# Shaping an antibody interface against a DUF2087 protein

A tyrosine in a loop marks the site studied here on a DUF2087 domain-containing protein from Bacillales. Both chains of the starting binder, an antibody Fv, met this residue, and they also reached neighbouring strand and helix positions.

Target sequence: MTFIISDKEREQTLKNLFRKGPDGPLDVFPSKEKRKFIVAEHLANRFEIGKAYSEREVNEILKRAYPDYATIRRFFIDYGLMERSYDGRTYMKTERK

Starting Fv: VH: QVQLQESGPGLVKPSETLSLTCTVSGFSISNFYWHWVRQAPGKGLEWLGVINGEGRTGYNTPFTSRLTISVDTSKNQFSLKLSSVTAADTAVYYCARGLLGTIDHWGQGTLVTVSS VL: EIVLTQSPDFQSVTPKEKVTITCRASQSVFMNLHWYQQKPDQSPKLLIKHANLLQSGIPSRFSGSGSGTDFTLTINSLEAEDAATYYCQQTRNLPGTFGQGTKLEIK

Predicted complex (target, then binder):
């Protein structure tokens, strides 16, 4: 899904869902698709471009944000925020804006 | 600069084994994912399989019984063997590099003809 | 298996026109759809990855859009060198299948 998201809309969504700050935990995973993308895009910023991660390494970073890190990891792949190897062992951040 | 070069016989007899080698230069084969893709004359692209530097493979389903992909990290090469070939296996064979799923570098391709 | 169907199979085009090519997936591939260009007697070249991310070194006249099952490759102001066959590829599921191709020729 490709979304058109204003800076104001993004800021409001993140403020509502990261109530302890943008670098803190996600309080609840949103149900609306646009908000899911905003959250996933924000959480992808915790990963470095050009760095290869194992699934375990991805999980360790994401579980600090939300208990169901596997759902977030799947959204990274589905939204093209990360790539995954054919065997599922290696993840790498895509170069999205 | 990453370069891939296919090598091997251009003519293979029916029922024999098609064997190709891809030599990688400008990058270590121990990284990334290494693909074989073929293209029959006048037809589209057909993905055959992939291997990583540790030797882990994935094959397209129709080829699982006939296809072997291997890697030799000391020579910076990976190879394809396709057994029991028929005329339907006549194609240009490409070796290629993939980051994870997308293919970002392609060899020049080599035509392999299966004929008596 | 995910089948990718491209449209049209063939198109005769005029330089400087806007050209669109479509790719339809038999089931959702989300954003895992990529576009390749293959000029006559050449190897394929990656143009666009993840539906809309332009590959480094590719002219900005190329763009991609879509998600789920319906995707479009657009060439704004076609140049003669763009005469080629274009393929979409999905990587959501193994095997990473290709569409049948769309051939563009210059009038």
């Amino acid at each position: 899904m490709t979304f058109i998201i204003s800076d104001k809309e993004r800021e409001q969504t993140l403020k509502n869902l990261f109530r302890k700050g943008p670098d803190g935990p996600l309080d609840v995973f949103p149900s609306k698709e646009k908000r899911k993308f905003i959250v996933a895009e924000h959480l992808a910023n915790r990963f470095e471009i050009g760095k290869a991660y194992s699934e375990r390494e991805v999980n360790e970073i994401l579980k600090r944000a939300y208990p169901d890190y596997a759902t977030i990891r799947r959204f990274f792949i589905d939204y093209g925020l990360m790539e995954r190897s054919y065997d599922g062992r290696t993840y790498m951040k895509t170069e999205r804006k | 600069q990453v370069q891939l070069q296919e090598s091997g016989p251009g003519l293979v007899k029916p029922s024999e084994t098609l064997s190709l080698t891809c030599t990688v230069s400008g990058f270590s084969i121990s990284n990334f994912y290494w693909h074989w893709v073929r293209q029959a004359p006048g037809k589209g692209l057909e993905w055959l399989g992939v291997i990583n530097g540790e030797g882990r493979t994935g094959y397209n389903t129709p080829f699982t019984s006939r296809l072997t992909i291997s890697v030799d990290t000391s020579k910076n090469q990976f190879s394809l063997k396709l057994s029991s070939v028929t005329a339907a296996d006549t194609a240009v064979y490409y070796c290629a590099r993939g980051l994870l799923g997308t293919i970002d570098h392609w060899g020049q391709g080599t035509l392999v003809t299966v004929s008596s | 298996e995910i089948v990718l169907t491209q449209s049209p199979d063939f198109q005769s085009v005029t330089p400087k026109e806007k050209v669109t090519i479509t790719c339809r997936a038999s089931q959702s591939v989300f954003m895992n759809l990529h576009w390749y260009q293959q000029k006559p007697d050449q190897s394929p070249k990656l143009l666009i990855k993840h539906a809309n991310l332009l590959q480094s070194g590719i002219p900005s006249r190329f763009s991609g859009s879509g998600s789920g099952t319906d995707f479009t490759l657009t060439i704004n102001s076609l140049e003669a060198e763009d005469a080629a066959t274009y393929y979409c590829q999905q990587t959501r599921n193994l095997p990473g299948t290709f569409g049948q191709g769309t051939k563009l020729e210059i009038k």

All structures and binding outcomes described here are computational estimates, and none was measured. Numbering is sequential along each chain. Antibody residues are labelled heavy-chain or light-chain, and CDR denotes a complementarity-determining loop.

## 1. Heavy-chain Val50Ile

The heavy-chain Val50Ile swap in CDR-H2 was expected to reduce affinity. Valine had rested against target Tyr86, whereas the variant could not be placed reliably on the target. Isoleucine's extra carbon may have crowded the tyrosine ring. The starting design was kept.

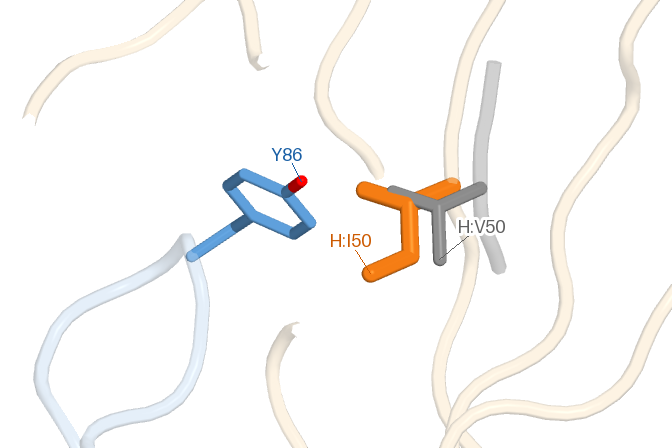
Heavy-chain Val50Ile beside target Tyr86, with the old side chain gray, the new one orange and target residues blue. These views use one predicted model apiece and draw its polar contacts as dashes; the text goes by what most predictions agree on, which may be fewer bonds.

## 2. Heavy-chain Leu100Lys

Predicted affinity fell sharply with heavy-chain Leu100Lys in CDR-H3. Leucine had lain across target Glu83, Arg84, Ser85, Thr90 and Met92, and no dependable binding arrangement emerged with lysine. Burying a positive charge near target Arg84 and Met92 was probably costly, despite the nearby glutamate. Leucine stayed.

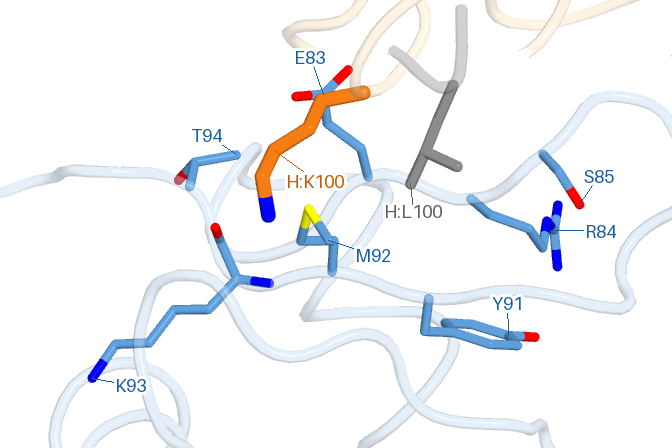
Heavy-chain Leu100Lys, laid onto the earlier design's pose, with target Glu83, Arg84, Ser85 and Met92.

## 3. Light-chain Leu53Asp

Light-chain Leu53Asp in CDR-L2 outperformed the starting design in silico. Leucine had only grazed target Glu95, while aspartate settled against target Arg96, a plausible partner for an acidic group.

Distant contacts shifted too. Heavy-chain Phe32 gained target Met92, and heavy-chain Leu99 gained target Glu83 and Thr94. Target Tyr86 lost its packing with heavy-chain Tyr33 and Val50 and its hydrogen bond to the heavy-chain Arg56 backbone. The benefit may therefore have extended beyond local charge. This variant became the best design so far.

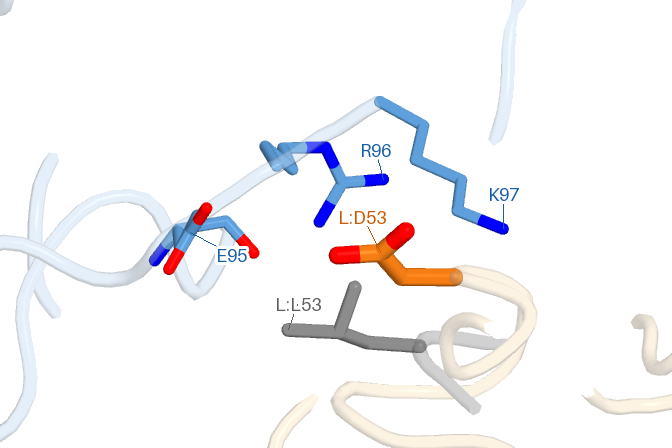
Light-chain Leu53Asp with target Glu95, Arg96 and Lys97.

## 4. Heavy-chain Gly58Thr

In CDR-H2, heavy-chain Gly58Thr was expected to enhance affinity greatly. Glycine had made no consistent contact, but threonine lay against target Tyr86. A small side chain apparently filled empty space beside the ring, which had lost partners in the preceding variant. The swap was carried forward.

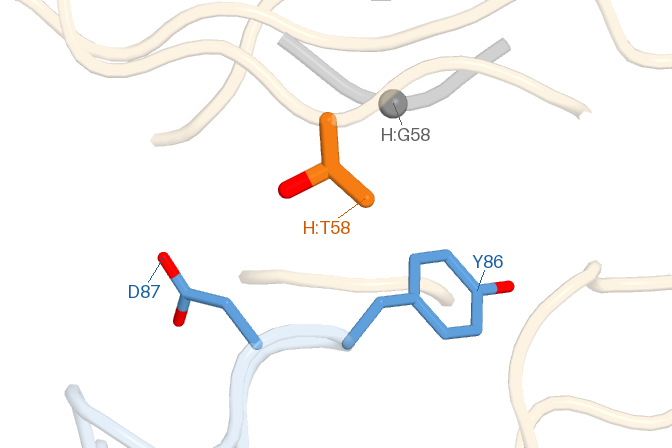
Heavy-chain Gly58Thr with target Tyr86 and Asp87.

## 5. Heavy-chain Tyr33Phe

Heavy-chain Tyr33Phe in CDR-H1 was predicted to be severely damaging. Tyrosine had covered target Ser85 and Thr90 and hydrogen-bonded to the latter. Phenylalanine instead touched target Met92, which lost its contact with heavy-chain Phe32. The hydroxyl probably helped hold this ring over the polar pair. Tyrosine was retained.

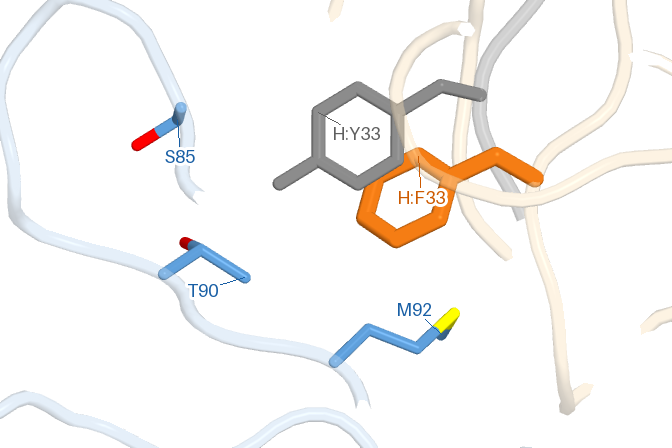
Heavy-chain Tyr33Phe with target Ser85, Thr90 and Met92.

## 6. Heavy-chain Leu100Val

With heavy-chain Leu100Val, predicted affinity rose. Valine preserved a backbone hydrogen bond to target Glu83 and packing against Glu83, Ser85 and Met92, while giving up target Arg84, Thr90 and Tyr91. The light-chain Gly96 backbone also gained a hydrogen bond to target Tyr86. A shorter, still nonpolar side chain may have let the surrounding loops seat better. Valine was adopted.

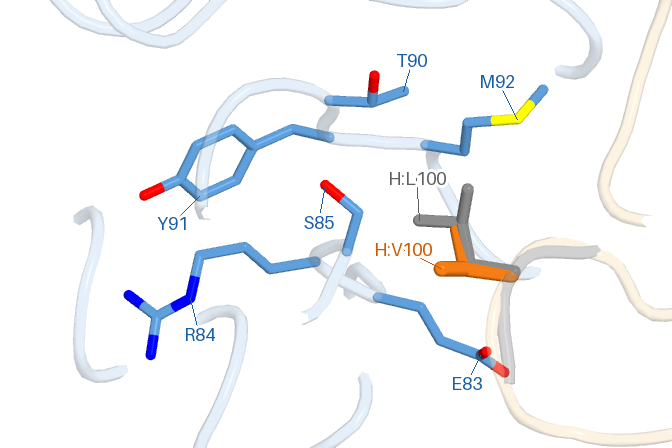
Heavy-chain Leu100Val with target Glu83, Arg84, Ser85, Thr90, Tyr91 and Met92.

## 7. Light-chain Asp53Leu

The reversion light-chain Asp53Leu underperformed the best design so far by a wide margin in silico. Leucine still touched target Arg96 but lacked the hydrogen bond that aspartate by then made to the target Lys97 backbone.

Heavy-chain His35 and Val50 replaced Thr58 against target Tyr86, and heavy-chain Val100 gained target Arg84. Heavy-chain Phe32 and Leu99 lost target Met92 and Glu83, respectively. In this background, aspartate seemed to steady the seating of the whole Fv, and it was kept.

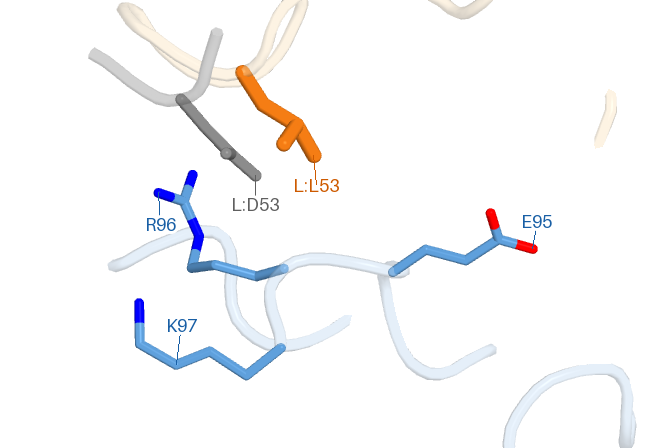
Light-chain Asp53Leu with target Glu95, Arg96 and Lys97.

## 8. Light-chain His50Lys

A large fall in predicted affinity followed light-chain His50Lys in CDR-L2. Histidine had fitted against target Gly80, Glu83 and Thr94, with a hydrogen bond to the glutamate. The lysine variant gave no trustworthy model of the complex and was dropped. Ring shape and bonding geometry may have mattered more than an opposite charge near target Glu83.

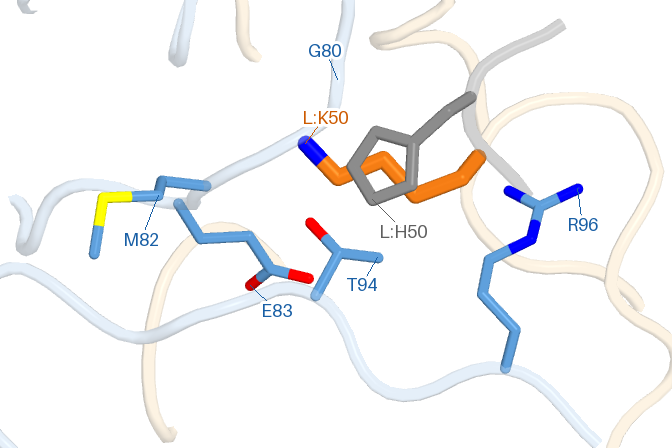
Light-chain His50Lys with target Gly80, Glu83 and Thr94.

## 9. Light-chain Asp53His

Light-chain Asp53His was predicted to be tolerated, with little change in affinity. Histidine stayed against target Arg96 and hydrogen-bonded to it, while the bond to the target Lys97 backbone disappeared. Light-chain Asn52 also lost its bond to target Arg96. These changes may have balanced, suggesting that a negative charge was not essential. Aspartate remained.

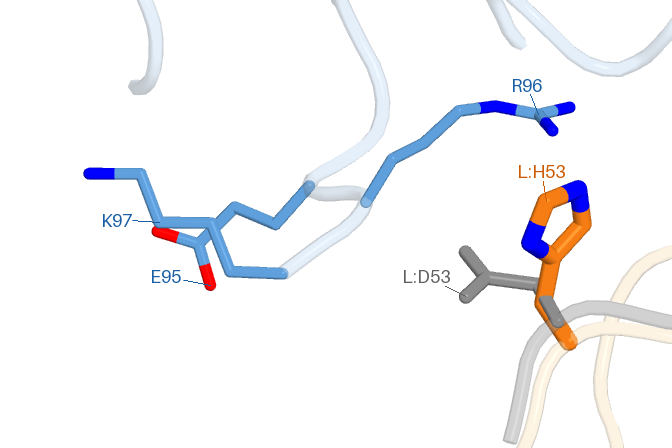
Light-chain Asp53His with target Glu95, Arg96 and Lys97.

## 10. Light-chain Asn93Phe

Predicted affinity held steady after light-chain Asn93Phe in CDR-L3. Both side chains merely brushed target Tyr86, so the added ring found little to grip. Light-chain Arg92 gained contact with target Ile77, and light-chain Lys49 lost a hydrogen bond to the target Glu95 backbone. The swap was not kept.

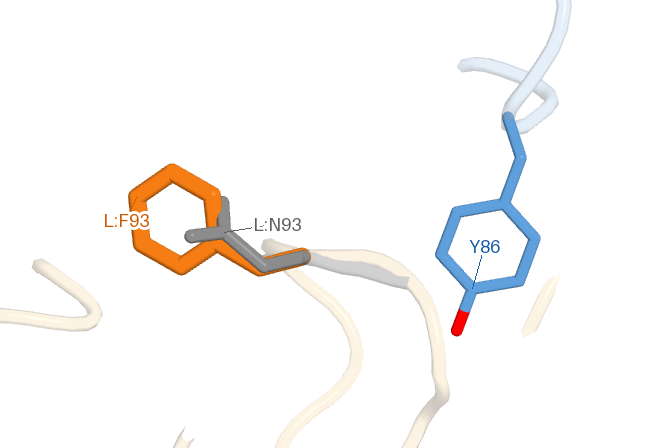
Light-chain Asn93Phe with target Tyr86.

## 11. Light-chain Phe30Arg

Light-chain Phe30Arg in CDR-L1 was expected to reduce affinity substantially. Phenylalanine had leaned on target Asp78 in a helix, and with arginine the antibody's placement became uncertain. Because light-chain Arg92 already formed a salt bridge with that aspartate, another cation may have added little while sacrificing the ring's packing. Phenylalanine stayed.

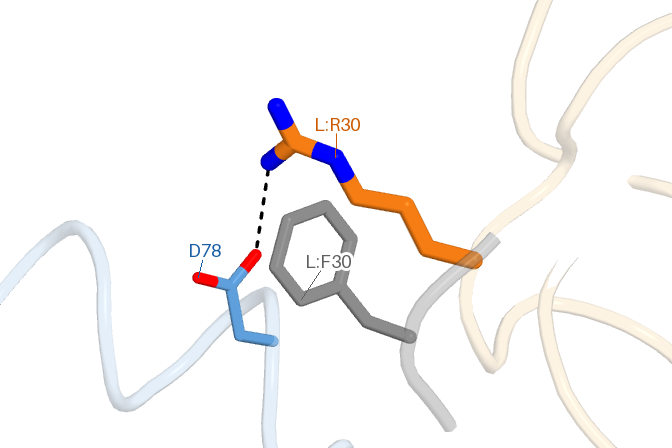
Light-chain Phe30Arg with target Asp78.

## 12. Light-chain Leu54Phe

The CDR-L2 variant light-chain Leu54Phe roughly matched the best design so far in silico. Either residue scarcely reached target Lys97, as might be expected at the interface rim. Packing against target Thr94 passed from light-chain His50 to light-chain Lys49. Leucine was retained.

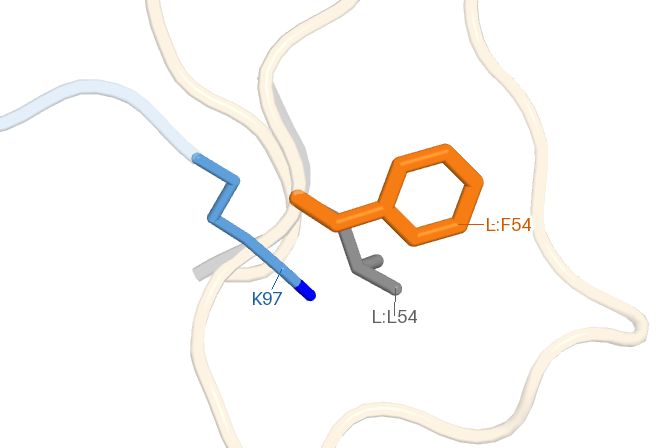
Light-chain Leu54Phe with target Lys97.

## 13. Heavy-chain Gly101Arg

Heavy-chain Gly101Arg in CDR-H3 was predicted to be advantageous. Arginine kept glycine's backbone hydrogen bond to target Glu83, added bonds to the backbone of target Arg84 and Ser85, and lay against target Tyr86. Its long reach and hydrogen-bond donors apparently outweighed the nearby positive charge of target Arg84.

Light-chain Arg92 was no longer close to that charge. Light-chain Met31 lost packing with target Asp78, and light-chain Lys49 lost its bond to the target Glu95 backbone. This variant became the best design so far.

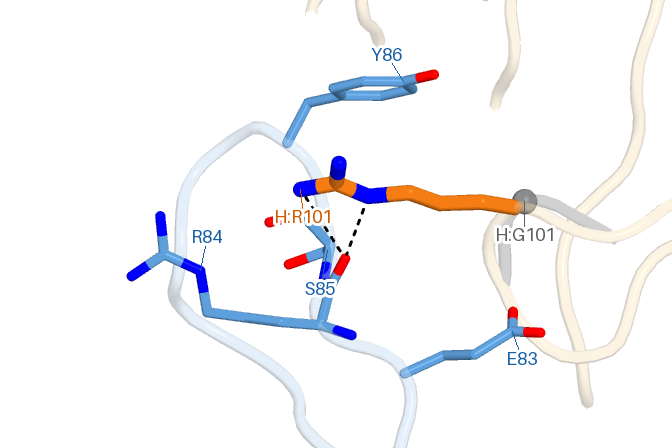
Heavy-chain Gly101Arg with target Glu83, Arg84, Ser85 and Tyr86.

## 14. Heavy-chain Tyr33Trp

Heavy-chain Tyr33Trp left predicted affinity essentially unchanged. Tryptophan still covered target Ser85 and Thr90, although the hydrogen bond to Thr90 vanished, as did the contact between heavy-chain Phe32 and target Met92. Phenylalanine, tested in an earlier background, had shared those losses but also left the polar pair. Covering that pair may thus have mattered more than the bond itself. Tyrosine stayed.

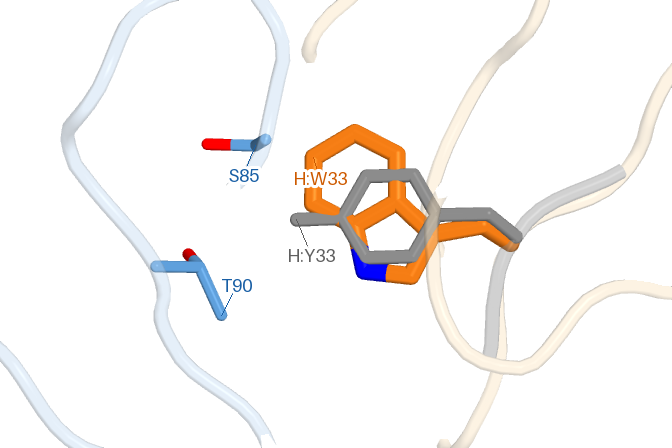
Heavy-chain Tyr33Trp with target Ser85 and Thr90.

## 15. Light-chain Asp53Leu

Repeated in the design carrying heavy-chain Arg101, light-chain Asp53Leu was predicted to be about neutral. Leucine again touched target Arg96 without bonding to the Lys97 backbone. Light-chain Lys49 regained its bond to target Glu95, while light-chain His50 lost target Thr94 and light-chain Asn52 lost its bond to target Arg96.

This time the heavy-chain contacts held, perhaps because the added arginine secured them without help from aspartate. The reversion was not adopted.

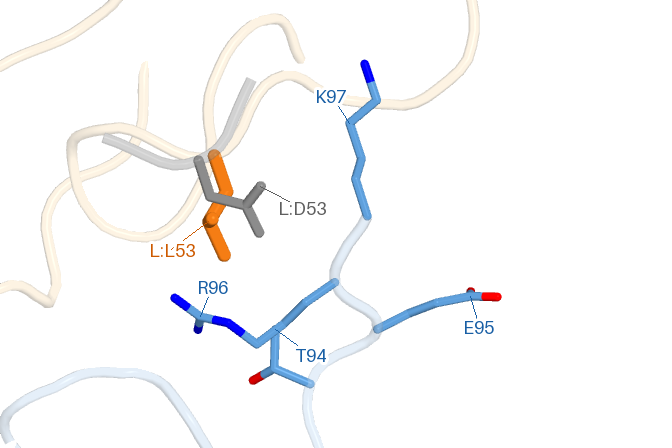
Light-chain Asp53Leu with target Thr94, Glu95, Arg96 and Lys97.

## 16. Light-chain Asn93Trp

Light-chain Asn93Trp was predicted to be tolerated without benefit. Even this large ring only skimmed target Tyr86, as asparagine had. Light-chain Arg92 gained target Ile77 but again approached the like charge of target Arg84. Asparagine remained.

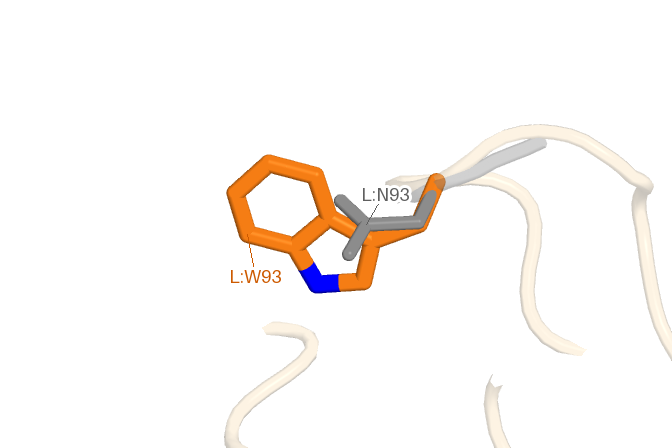
Light-chain Asn93Trp, with no target residue near enough to be drawn.

## 17. Light-chain Met31Ile

Predicted affinity fell with light-chain Met31Ile in CDR-L1. Methionine had touched target Tyr79 while its backbone hydrogen-bonded to that of target Asp78. Isoleucine contacted both residues but lost the bond, and light-chain Asn32 lost its own to the target Ile77 backbone. Branching close to the main chain may have disturbed this alignment. Methionine was kept.

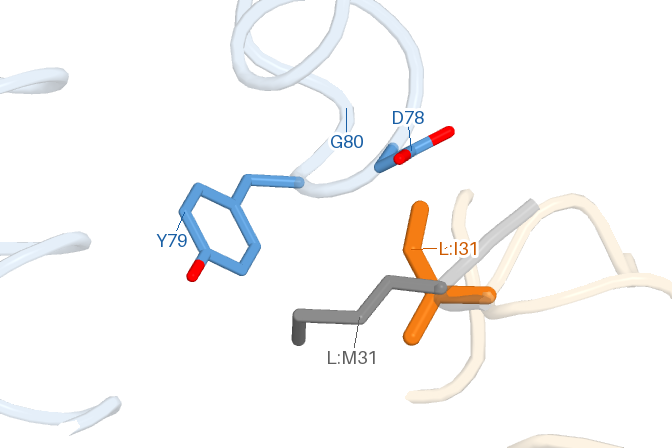
Light-chain Met31Ile with target Asp78, Tyr79 and Gly80.

## The resulting design

The best design overall was variant 13, combining heavy-chain Gly58Thr, Leu100Val and Gly101Arg with light-chain Leu53Asp. It far outperformed the starting Fv in silico, and its interface was modelled with confidence.

Final Fv: VH: QVQLQESGPGLVKPSETLSLTCTVSGFSISNFYWHWVRQAPGKGLEWLGVINGEGRTTYNTPFTSRLTISVDTSKNQFSLKLSSVTAADTAVYYCARGLVRTIDHWGQGTLVTVSS VL: EIVLTQSPDFQSVTPKEKVTITCRASQSVFMNLHWYQQKPDQSPKLLIKHANDLQSGIPSRFSGSGSGTDFTLTINSLEAEDAATYYCQQTRNLPGTFGQGTKLEIK

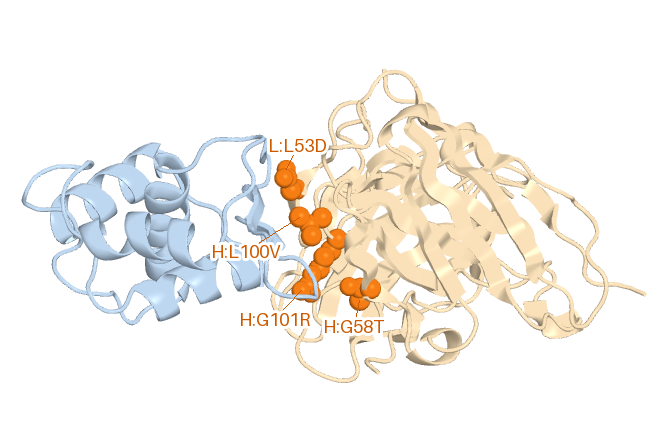
The whole final complex, with the target pale blue, the binder pale orange and side chains that differ from the start as orange spheres.

## What this target wants from a binder

The predictions favored a heavy chain fitted closely along target Glu83 to Tyr86. That meant a compact nonpolar residue at heavy-chain 100, arginine reaching the target backbone from heavy-chain 101, and threonine at heavy-chain 58 against target Tyr86. At heavy-chain 33, tyrosine or tryptophan covered target Ser85 and Thr90.

They also favored light-chain Phe30 and Met31 against the target helix, and light-chain His50 bonded to target Glu83. Aspartate or histidine suited light-chain 53 beside target Arg96, although the advantage of aspartate over leucine depended on the background. Larger rings at light-chain 54 and 93 brought no predicted gain.

The choices to avoid, by these predictions, were lysine at heavy-chain 100 or light-chain 50, arginine at light-chain 30, phenylalanine at heavy-chain 33, and isoleucine at heavy-chain 50 or light-chain 31. A nearby acidic target residue was not enough to justify replacing a well-packed side chain with a positive one.